User: The YdhG-like domain-containing protein from Micrococcales poses a mixed chemical problem at this site. Tyrosines and a phenylalanine offer greasy, aromatic surface, but lysines crowd around them, a lone glutamate carries the opposite charge, and exposed strand backbone wants polar partners. A binder has to satisfy all of these at once. These are the sequences I'm starting from.
Target: MAGGLSKGERDAVKQRAKELRAQEKAGKNREAGTKAVLEAIAALGDDDRALAEGLHDIVSDVAPHLVPKTYYGMPGYANSDGKIVVFLQPAGKFKTRYSTVGFEGTAQLDDGDMWPTAFALLKLTPATKKQLTELVRRAAPADADAAAS
Starting binder, an 86-residue minibinder: MSEEEREEEIAERVVELLERAVRGEAELDDILEVLSGLDSDELDRIGEIVMERYVERGGPNLELGFSILKRAVDIAQEEDEERRRR

Backbone model:
């Protein structure tokens, strides 16, 4: 009856177990990260909070594969490796004239020999929402992850 | 000493170095030395503690302080990743 699993079967069982642990960890990380980011957003002053809420909604809509994760206490959104792709540096918290939407090296914004890594943001208008949406979509394309299948 | 207490002590040391670094009285390497050997999760937690303390205490030039801290943490995290790959 139980002669044991072949090497191929043992490798498959180990791989499946590894995948299930990774899925459970990813789910817990997303839940914890979302809570942390929403708490960080809620703690912001009104103007900063409006920008952070808008970015959160944009990322949730066009880059839902990114995982919310605080970044030095700021709202951030990480790739599957836990590396921040995009974040908001709130003007009120940092005592600056404008907020910054920052894109880390993991963001896929490469465009020849020069491309943007950060933008000043004062308000989310229809125009700036459109611009930010397009930037986020470019920075973290879902197709890149899906193409690996 | 608990891991949390150790991380808070490291964060306090880094806050002090960060204040000096912003004034040109310390270097990035001083901060890197304190962060040496820490894993990525520890570095994430310490980075957050440092930045929150720096902001809370009204540290000079918050934007530069964040940039210096981020660079130090990024380098330390890259080193941790390389250790893990080997």
């Amino acid at each position: 009856m139980a002669g044991g699993l072949s090497k191929g079967e043992r490798d498959a069982v180990k791989q499946r177990a590894k995948e299930l642990r990774a899925q459970e960890k990813a789910g817990k990380n997303r839940e914890a990260g979302t809570k942390a980011v929403l708490e960080a957003i809620a703690a912001l002053g009104d103007d900063d909070r409006a920008l952070a809420e808008g970015l959160h909604d944009i990322v949730s809509d066009v880059a839902p594969h990114l995982v919310p994760k605080t970044y030095y206490g700021m709202p951030g959104y990480a790739n599957s490796d836990g590396k921040i792709v995009v974040f908001l540096q709130p003007a009120g918290k940092f005592k600056t004239r404008y907020s910054t939407v920052g894109f880390e090296g993991t963001a896929q914004l490469d465009d020849g020999d020069m491309w943007p890594t950060a933008f000043a943001l004062l308000k989310l208008t229809p125009a700036t929402k459109k611009q930010l949406t397009e930037l986020v979509r470019r920075a973290a394309p879902a197709d890149a992850d899906a193409a690996a299948s | 000493m608990s891991e949390e207490e150790r991380e808070e002590e490291i964060a306090e040391r880094v806050v002090e170095l960060l204040e000096r670094a912003v004034r040109g009285e310390a270097e990035l390497d001083d901060i890197l030395e304190v962060l040496s050997g820490l894993d990525s999760d520890e570095l994430d937690r310490i980075g957050e503690i440092v930045m929150e303390r720096y902001v809370e205490r009204g540290g000079p030039n918050l934007e530069l302080g964040f940039s210096i801290l981020k660079r130090a943490v990024d380098i330390a995290q890259e080193e941790d990743e390389e250790r893990r790959r080997r």
How does the starting design meet that surface?

Expert: Every binding outcome we discuss is a computational prediction, not an experimental measurement, and the structures are computed too. In the model, two helices do the work. In the binder's helix 3, Asp44 pairs with target Lys69, Glu48 hydrogen-bonds to target Thr70, Met51 covers target Tyr72 and Phe94, and Glu52 pairs with target Lys93. In its helix 4, Leu62, Phe66, Leu69 and Val73 supply nonpolar contacts, mostly to target Tyr72 and Phe94, while Lys70 pairs with target Glu104 and Glu81 with target Lys83.

User: The first trial is Met51→Glu/Glu63→Asp/Lys70→Arg. Met51 lies on target Tyr72 and Phe94, Glu63 on target Thr96, and Lys70 on target Tyr71 and Tyr72 while pairing with Glu104. What happens?

Expert: The modelled interface deteriorates badly, and the starting design stays the incumbent. The model finds no placement it can trust, so there are no new contacts to read. Putting a charge where Met51 met two aromatic rings may contribute, but three swaps came together and none can be blamed alone.

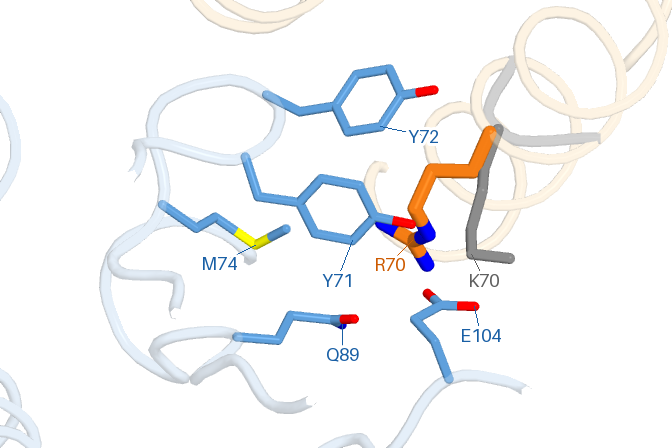
Lys70→Arg laid onto the earlier design's pose, with the old side chain gray, the new one orange, and target Tyr71, Tyr72, Met74, Gln89 and Glu104 blue. Throughout, dashed lines are the polar contacts of just the one model drawn; the text follows the consensus of the predictions, so the two can differ.

User: Next, on the same incumbent, Leu62→Val/Lys70→Thr/Val73→Tyr. Leu62 touches target Phe94 and Lys95, Lys70 has the contacts just described, and Val73 rests on target Tyr72. Does the trio help?

Expert: It is predicted to destabilize the complex severely, so the incumbent stands. Again the pose is too uncertain to give contacts. Threonine cannot replace lysine's charge opposite target Glu104, which is one plausible cost, though the other two swaps may matter as much.

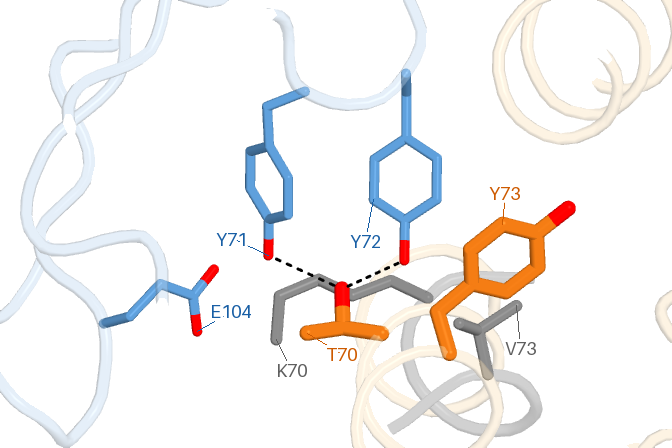
Lys70→Thr and Val73→Tyr beside target Tyr71, Tyr72 and Glu104.

User: What about Leu32→Tyr/Met51→Glu/Val73→Glu? Leu32, in helix 2, has no steady contact with the target, whereas Met51 covers target Tyr72 and Phe94 and Val73 covers Tyr72.

Expert: A large loss is predicted, and nothing is carried forward. No dependable pose emerges here either. Two nonpolar side chains that faced aromatic surface have become acids, which probably weakens the greasy contact, but the trial can't separate them from each other or from Leu32→Tyr.

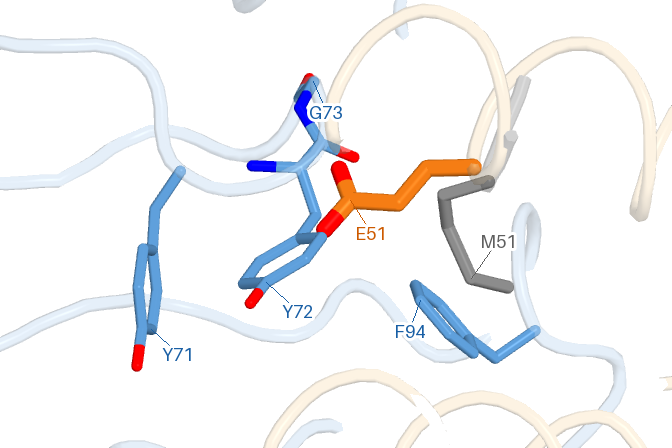
Met51→Glu laid onto the earlier design's pose, near target Tyr71, Tyr72, Gly73 and Phe94.

User: Now Glu48→Ser/Val55→Asp/Glu63→Gln. Glu48 hydrogen-bonds to target Thr70 and packs against Tyr72 and Gly73, Val55 only grazes target Lys93, and Glu63 sits on target Thr96. How does that fare?

Expert: The modelled interface deteriorates sharply, leaving the incumbent unchanged. This time the contacts can be read: Ser48 keeps only a glancing touch on target Tyr72, Asp55 still just grazes Lys93, and Gln63 stays on Thr96. The binder's Leu62 also loses target Lys95. Serine is probably too short to do Glu48's work, although the trial doesn't isolate it.

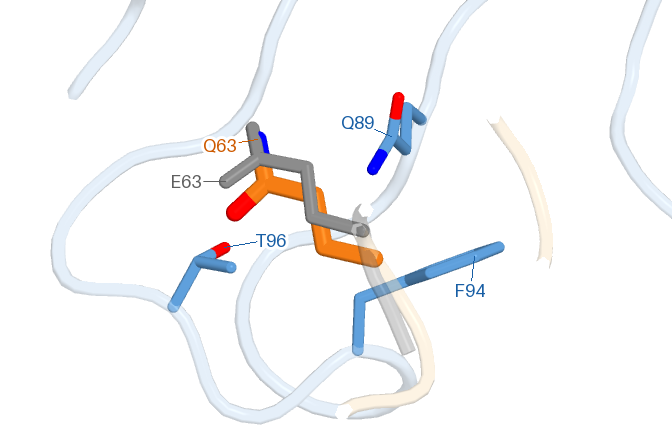
Glu63→Gln near target Gln89, Phe94 and Thr96.

User: Then Glu16→Arg/Leu62→Tyr/Glu82→Arg. Only Leu62 has steady target contacts, with Phe94 and Lys95. What does the model say?

Expert: It predicts a much weaker complex, and the incumbent holds. Tyr62 still meets target Phe94 and Lys95, and neither new arginine gains a steady contact. The binder's Phe66 does lose target Gln89, but that seems a small change beside so large a drop. The contacts don't really explain it.

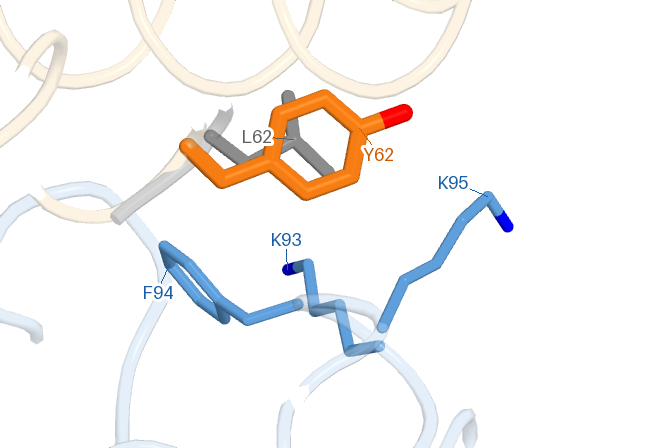
Leu62→Tyr near target Lys93, Phe94 and Lys95.

User: A single swap next: Glu48→Asn. Glu48 hydrogen-bonds to target Thr70 and lies against Tyr72 and Gly73. Is the shorter, neutral side chain better or worse?

Expert: Better: the swap is predicted to stabilize the complex, and Asn48 enters the incumbent. It keeps the hydrogen bond to target Thr70, packs on that residue too, and its side chain hydrogen-bonds to the backbone of target Tyr72 and Gly73. The binder's Glu52 also comes to rest on Gly73. A compact, uncharged polar group probably suits this stretch of polar backbone.

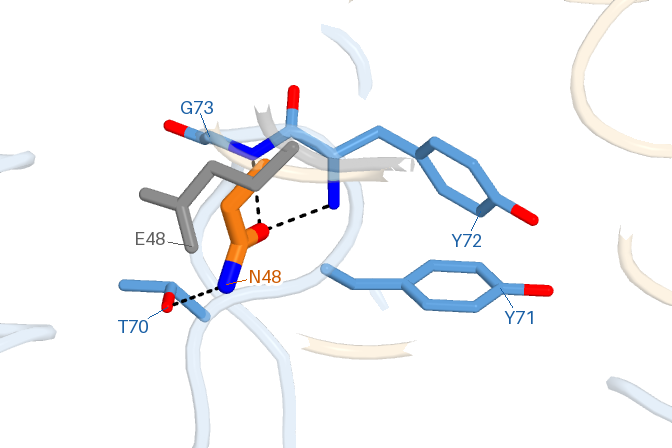
Glu48→Asn beside target Thr70, Tyr71, Tyr72 and Gly73.

User: With Asn48 in place, try Leu62→Pro. Leu62 is near the start of helix 4 and touches target Phe94 and Lys95. What does proline do there?

Expert: The modelled interface improves again, so Pro62 joins the incumbent. It touches the same two target residues as leucine did, so the contacts alone don't account for the gain. Proline is stiffer, and a helix tolerates it best near its start; a steadier helix 4 is a possible reason, not a demonstrated one.

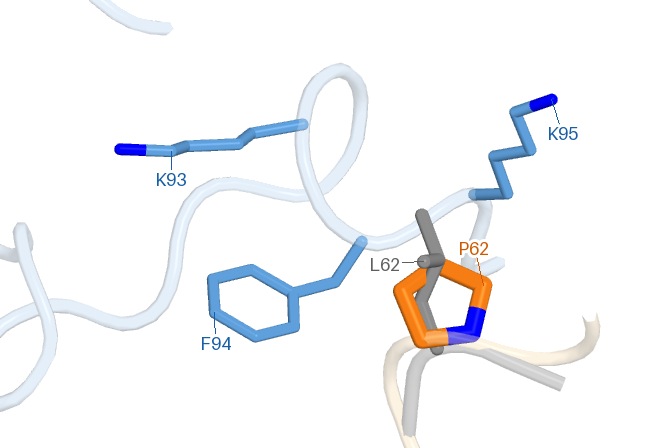
Leu62→Pro near target Lys93, Phe94 and Lys95.

User: Asp44→Glu keeps the charge and adds length. Asp44 both packs on target Lys69 and forms a salt bridge with it. Does the longer acid serve as well?

Expert: No, it is predicted to destabilize the complex, and Asp44 stays. Glu44 keeps the salt bridge but loses the packing on target Lys69. Nearby, the binder's Asn48 gives up its hydrogen bond and packing with target Thr70, while Phe66 gains Phe87. The extra length probably fits less well here, since the charge itself is unchanged.

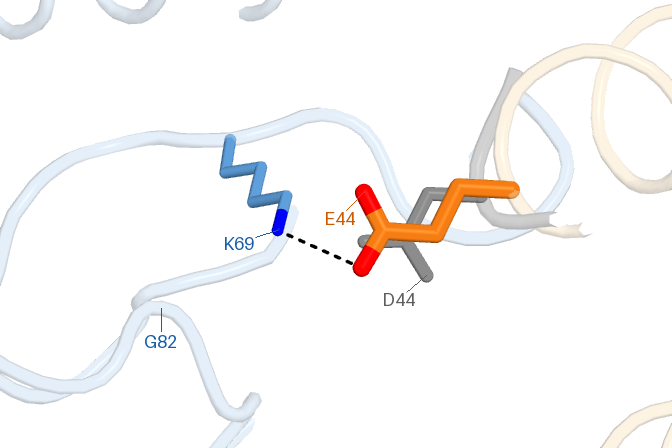
Asp44→Glu beside target Lys69 and Gly82.

User: What about Glu63→Val, tested alone? Glu63 packs on target Thr96, with lysines not far away in the target.

Expert: The complex is predicted to weaken, so the incumbent keeps Glu63. Val63 turns to target Phe94 instead of Thr96, and the binder's Phe66 loses Gln89. A new greasy contact evidently doesn't pay for the change; losing a negative charge near target lysines may be part of the cost.

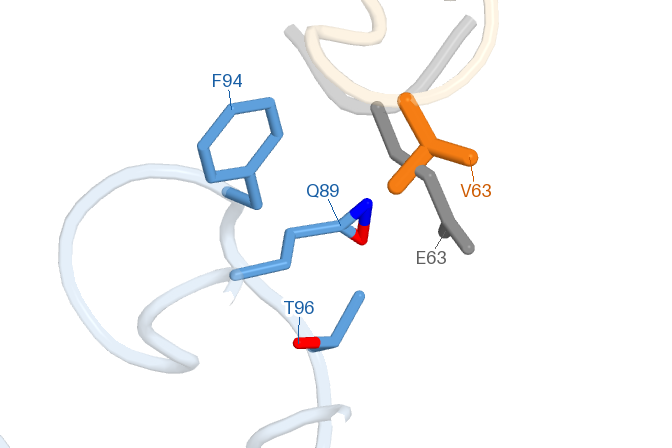
Glu63→Val near target Gln89, Phe94 and Thr96.

User: Phe66→Thr goes to the middle of the nonpolar patch. Phe66 touches target Tyr72, Met74, Gln89 and Phe94. How much depends on it?

Expert: A great deal, by this prediction: the modelled interface deteriorates heavily, and the incumbent is retained. Thr66 reaches only target Tyr72. The binder's Met51 also loses Phe94, and Lys70's new contact with Tyr71 doesn't compensate. Threonine is likely too small and too polar to replace a broad aromatic side chain.

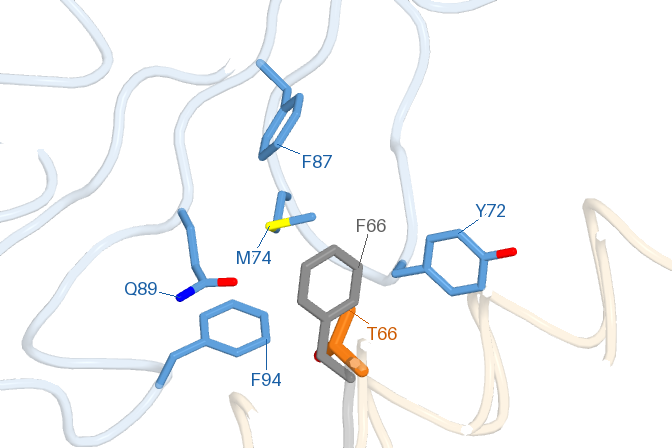
Phe66→Thr among target Tyr72, Met74, Phe87, Gln89 and Phe94.

User: Back to position 44, with Asp44→Val. The aspartate packs on target Lys69 and pairs with its charge. What if the charge goes?

Expert: The swap is predicted to destabilize the complex strongly, so Asp44 remains. Val44 merely brushes target Lys69, and the salt bridge is gone. As with glutamate here, the binder's Asn48 loses Thr70 and Phe66 picks up Phe87. Valine has no charge to offer the lysine, which probably explains why it fares worse than glutamate did.

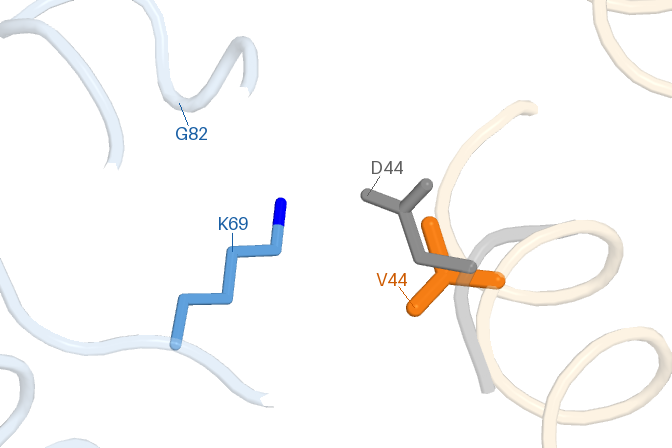
Asp44→Val beside target Lys69 and Gly82.

User: Val73→Thr is a subtler test. Val73 packs on target Tyr72. Does a little polarity matter?

Expert: Hardly: the prediction is essentially level, and the incumbent keeps valine. Thr73 still packs on target Tyr72. The two side chains are close in size, which likely lets one stand in for the other.

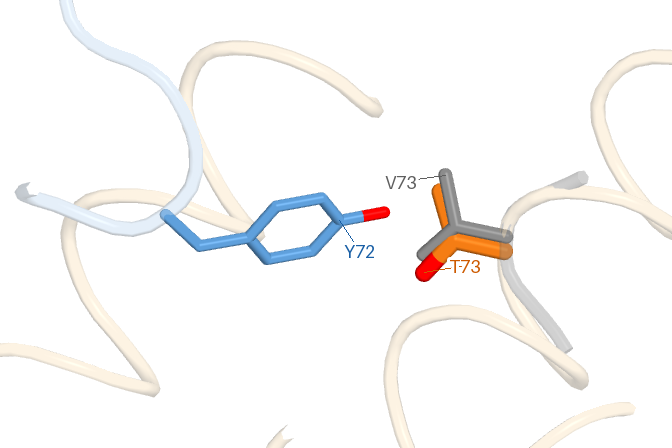
Val73→Thr beside target Tyr72.

User: Consider Pro62→Asp/Leu69→Ala/Val73→Glu. Pro62 touches target Phe94 and Lys95, while Leu69 and Val73 both lie on Tyr72. What follows?

Expert: A steep predicted loss, with the incumbent untouched. The model can't place this variant reliably, so its contacts stay unknown. All three swaps remove nonpolar bulk, two of them adding negative charge, and that may undermine the greasy contact; their separate shares can't be told.

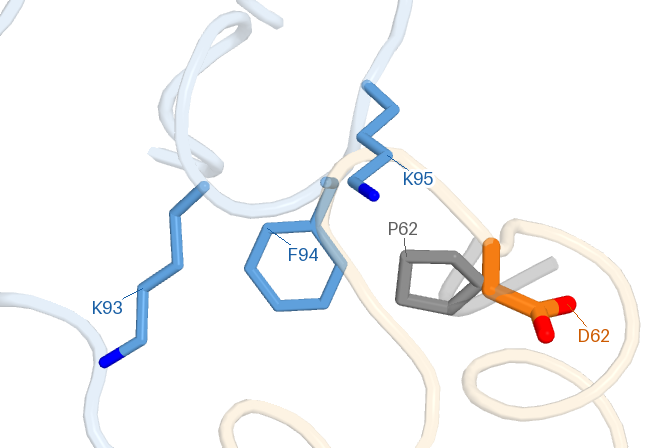
Pro62→Asp laid onto the earlier design's pose, near target Lys93, Phe94 and Lys95.

User: And Glu3→Arg/Ser40→His/Gly47→Ala? Glu3 and Ser40 have no steady target contact, and Gly47 only skims target Tyr72.

Expert: The modelled interface neither improves nor deteriorates noticeably, so none of the three is adopted. Ala47 now packs on target Tyr72, His40 just grazes Lys83, and Arg3 stays clear of the target. The added methyl group at position 47 is evidently tolerated, but any small effect of its own is hidden in the group.

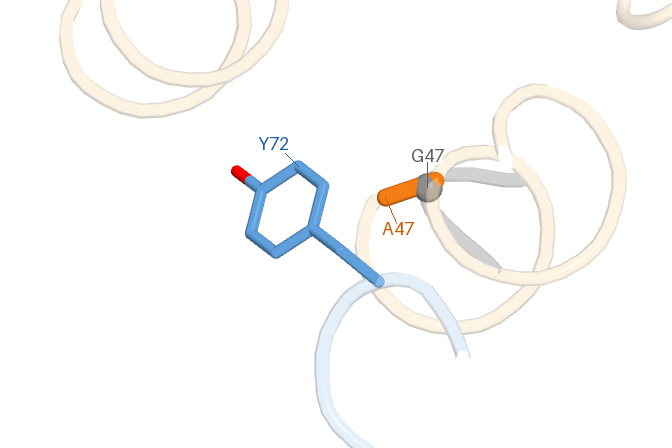
Gly47→Ala beside target Tyr72.

User: Lys70→Ala isolates position 70. In the current incumbent Lys70 packs on target Tyr72 and pairs with Glu104. Can alanine cope?

Expert: It can't, according to the model, which predicts a much less stable complex; Lys70 stays. Ala70 still touches target Tyr72 but has no charge for Glu104. The binder's Phe66 shifts, gaining Tyr71 and Phe87 and losing Gln89, and Asn48 no longer packs on Thr70. The missing positive charge probably accounts for part of the loss.

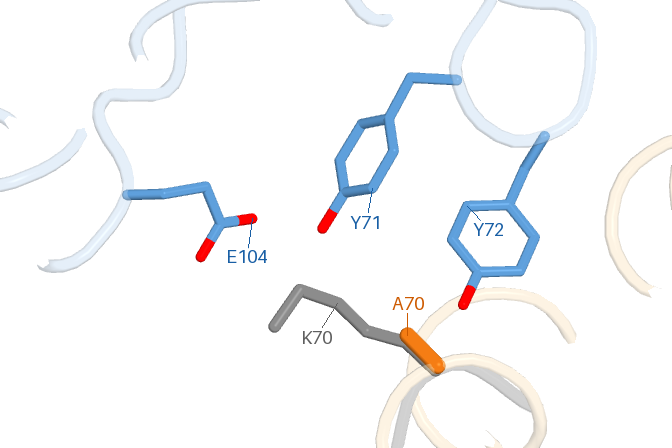
Lys70→Ala beside target Tyr71, Tyr72 and Glu104.

User: Next, Asp44→Glu/Met51→Lys/Glu63→Tyr. Asp44 packs on and pairs with target Lys69, Met51 covers Tyr72 and Phe94, and Glu63 sits on Thr96. Where does that lead?

Expert: To a steep predicted deterioration, and the incumbent carries on. No trustworthy pose comes back. Asp44→Glu was already unfavorable alone, and Met51→Lys adds positive charge to a site rich in target lysines, a likely further cost. How the loss divides remains open.

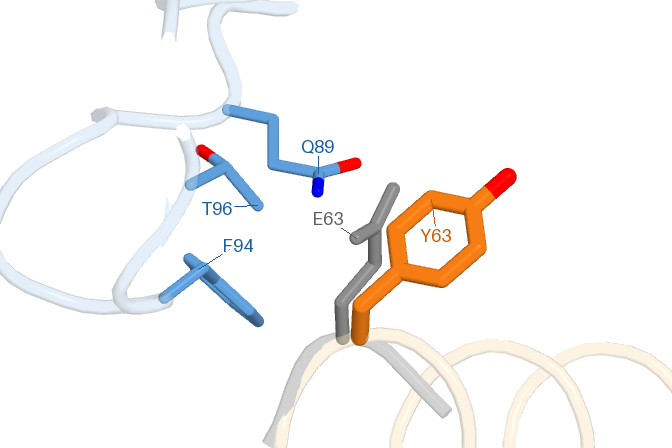
Glu63→Tyr laid onto the earlier design's pose, near target Gln89, Phe94 and Thr96.

User: Lys70→Arg, this time alone, keeps the positive charge. Lys70 packs on target Tyr72 and pairs with Glu104. Is arginine equivalent?

Expert: Not in this setting: the swap is predicted to destabilize the complex greatly, and lysine is kept. Yet Arg70 shows the same packing on target Tyr72 and the same salt bridge to Glu104. The contacts give no explanation.

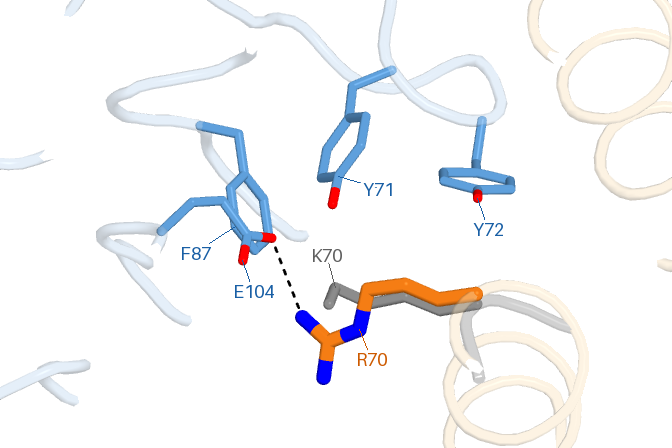
Lys70→Arg near target Tyr71, Tyr72, Phe87 and Glu104.

User: Now a group in helix 3: Gly47→Ala/Glu52→Asn/Val55→Phe. Gly47 skims target Tyr72, Glu52 packs on Gly73, and Val55 packs on Lys93. What is the combined effect?

Expert: The modelled interface improves, and all three swaps enter the incumbent. Phe55 reaches target Phe94 as well as Lys93, Ala47 packs on Tyr72, and Asn52 only lightly meets Gly73. The binder's Glu63 gains Phe94, though Met51 loses Phe94, Pro62 loses Lys95 and Phe66 loses Gln89. Aromatic contact from Phe55 is a plausible source of the gain, but the trial doesn't single it out.

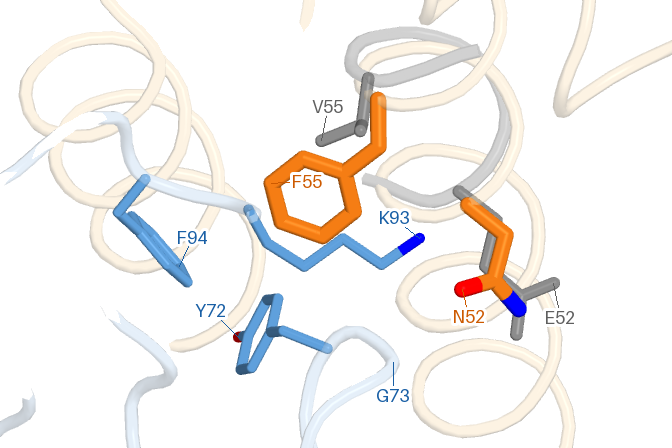
Val55→Phe and Glu52→Asn near target Tyr72, Gly73, Lys93 and Phe94.

User: On this new incumbent, repeat Lys70→Arg. Lys70 now packs on target Tyr72, with no steady salt bridge to Glu104. Does the changed background matter?

Expert: It seems to: this time the prediction barely moves, and lysine stays. Arg70 packs on target Tyr72 and pairs with Glu104, yet that salt bridge brings no clear gain. The penalty seen earlier depends on the surrounding design, for reasons the contacts don't reveal.

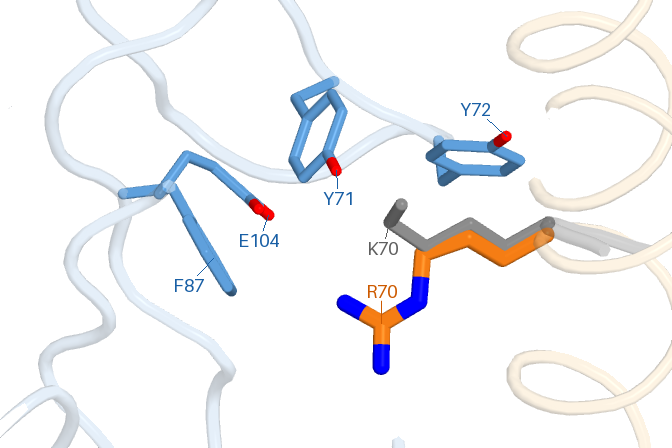
Lys70→Arg on the later design, near target Tyr71, Tyr72, Phe87 and Glu104.

User: So which design stands at the end?

Expert: The incumbent carrying Gly47→Ala/Glu48→Asn/Glu52→Asn/Val55→Phe/Leu62→Pro. It is predicted to bind far better than the starting design, and its modelled interface is a confident one. Whether it binds in reality is unknown.
Final binder: MSEEEREEEIAERVVELLERAVRGEAELDDILEVLSGLDSDELDRIANIVMNRYFERGGPNPELGFSILKRAVDIAQEEDEERRRR

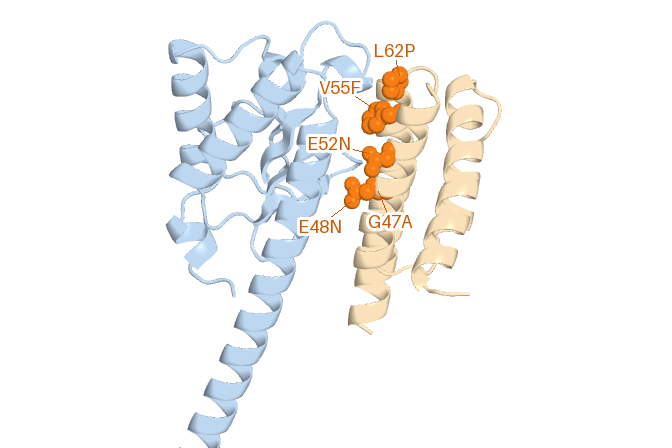
The whole final complex, with the target pale blue, the binder pale orange, and the side chains that differ from the start as orange spheres.

User: What, then, does this target want from a binder?

Expert: The predictions favor a nonpolar core framed by well-placed polar and charged groups. At the core, position 66 wants a large aromatic: Phe66 spans target Tyr72, Met74 and Phe94, and threonine costs a lot. Met51 and Leu69 support it; charged swaps at 51 and alanine at 69 appear only in failing groups, so caution there is sensible but unproven. Position 73 accepts valine or threonine against target Tyr72. Phe55, facing target Lys93 and Phe94, looks promising, though it arrived with Ala47 and Asn52.

Around the core, position 44 wants aspartate for target Lys69: glutamate is worse and valine worse still. Position 48 favors asparagine, which serves target Thr70 and the neighboring backbone. Position 63 is best left as glutamate, since valine loses out alone and the other replacements were tried only in failing groups. Position 70 appears to want a positive charge near target Glu104; lysine is the safer choice, because arginine's result depends on the background. Proline is favored at 62, for reasons still unclear.

What to avoid, on these predictions, is shrinking Phe66, removing the charge at 44 or 70, or assuming that a preserved contact means preserved binding.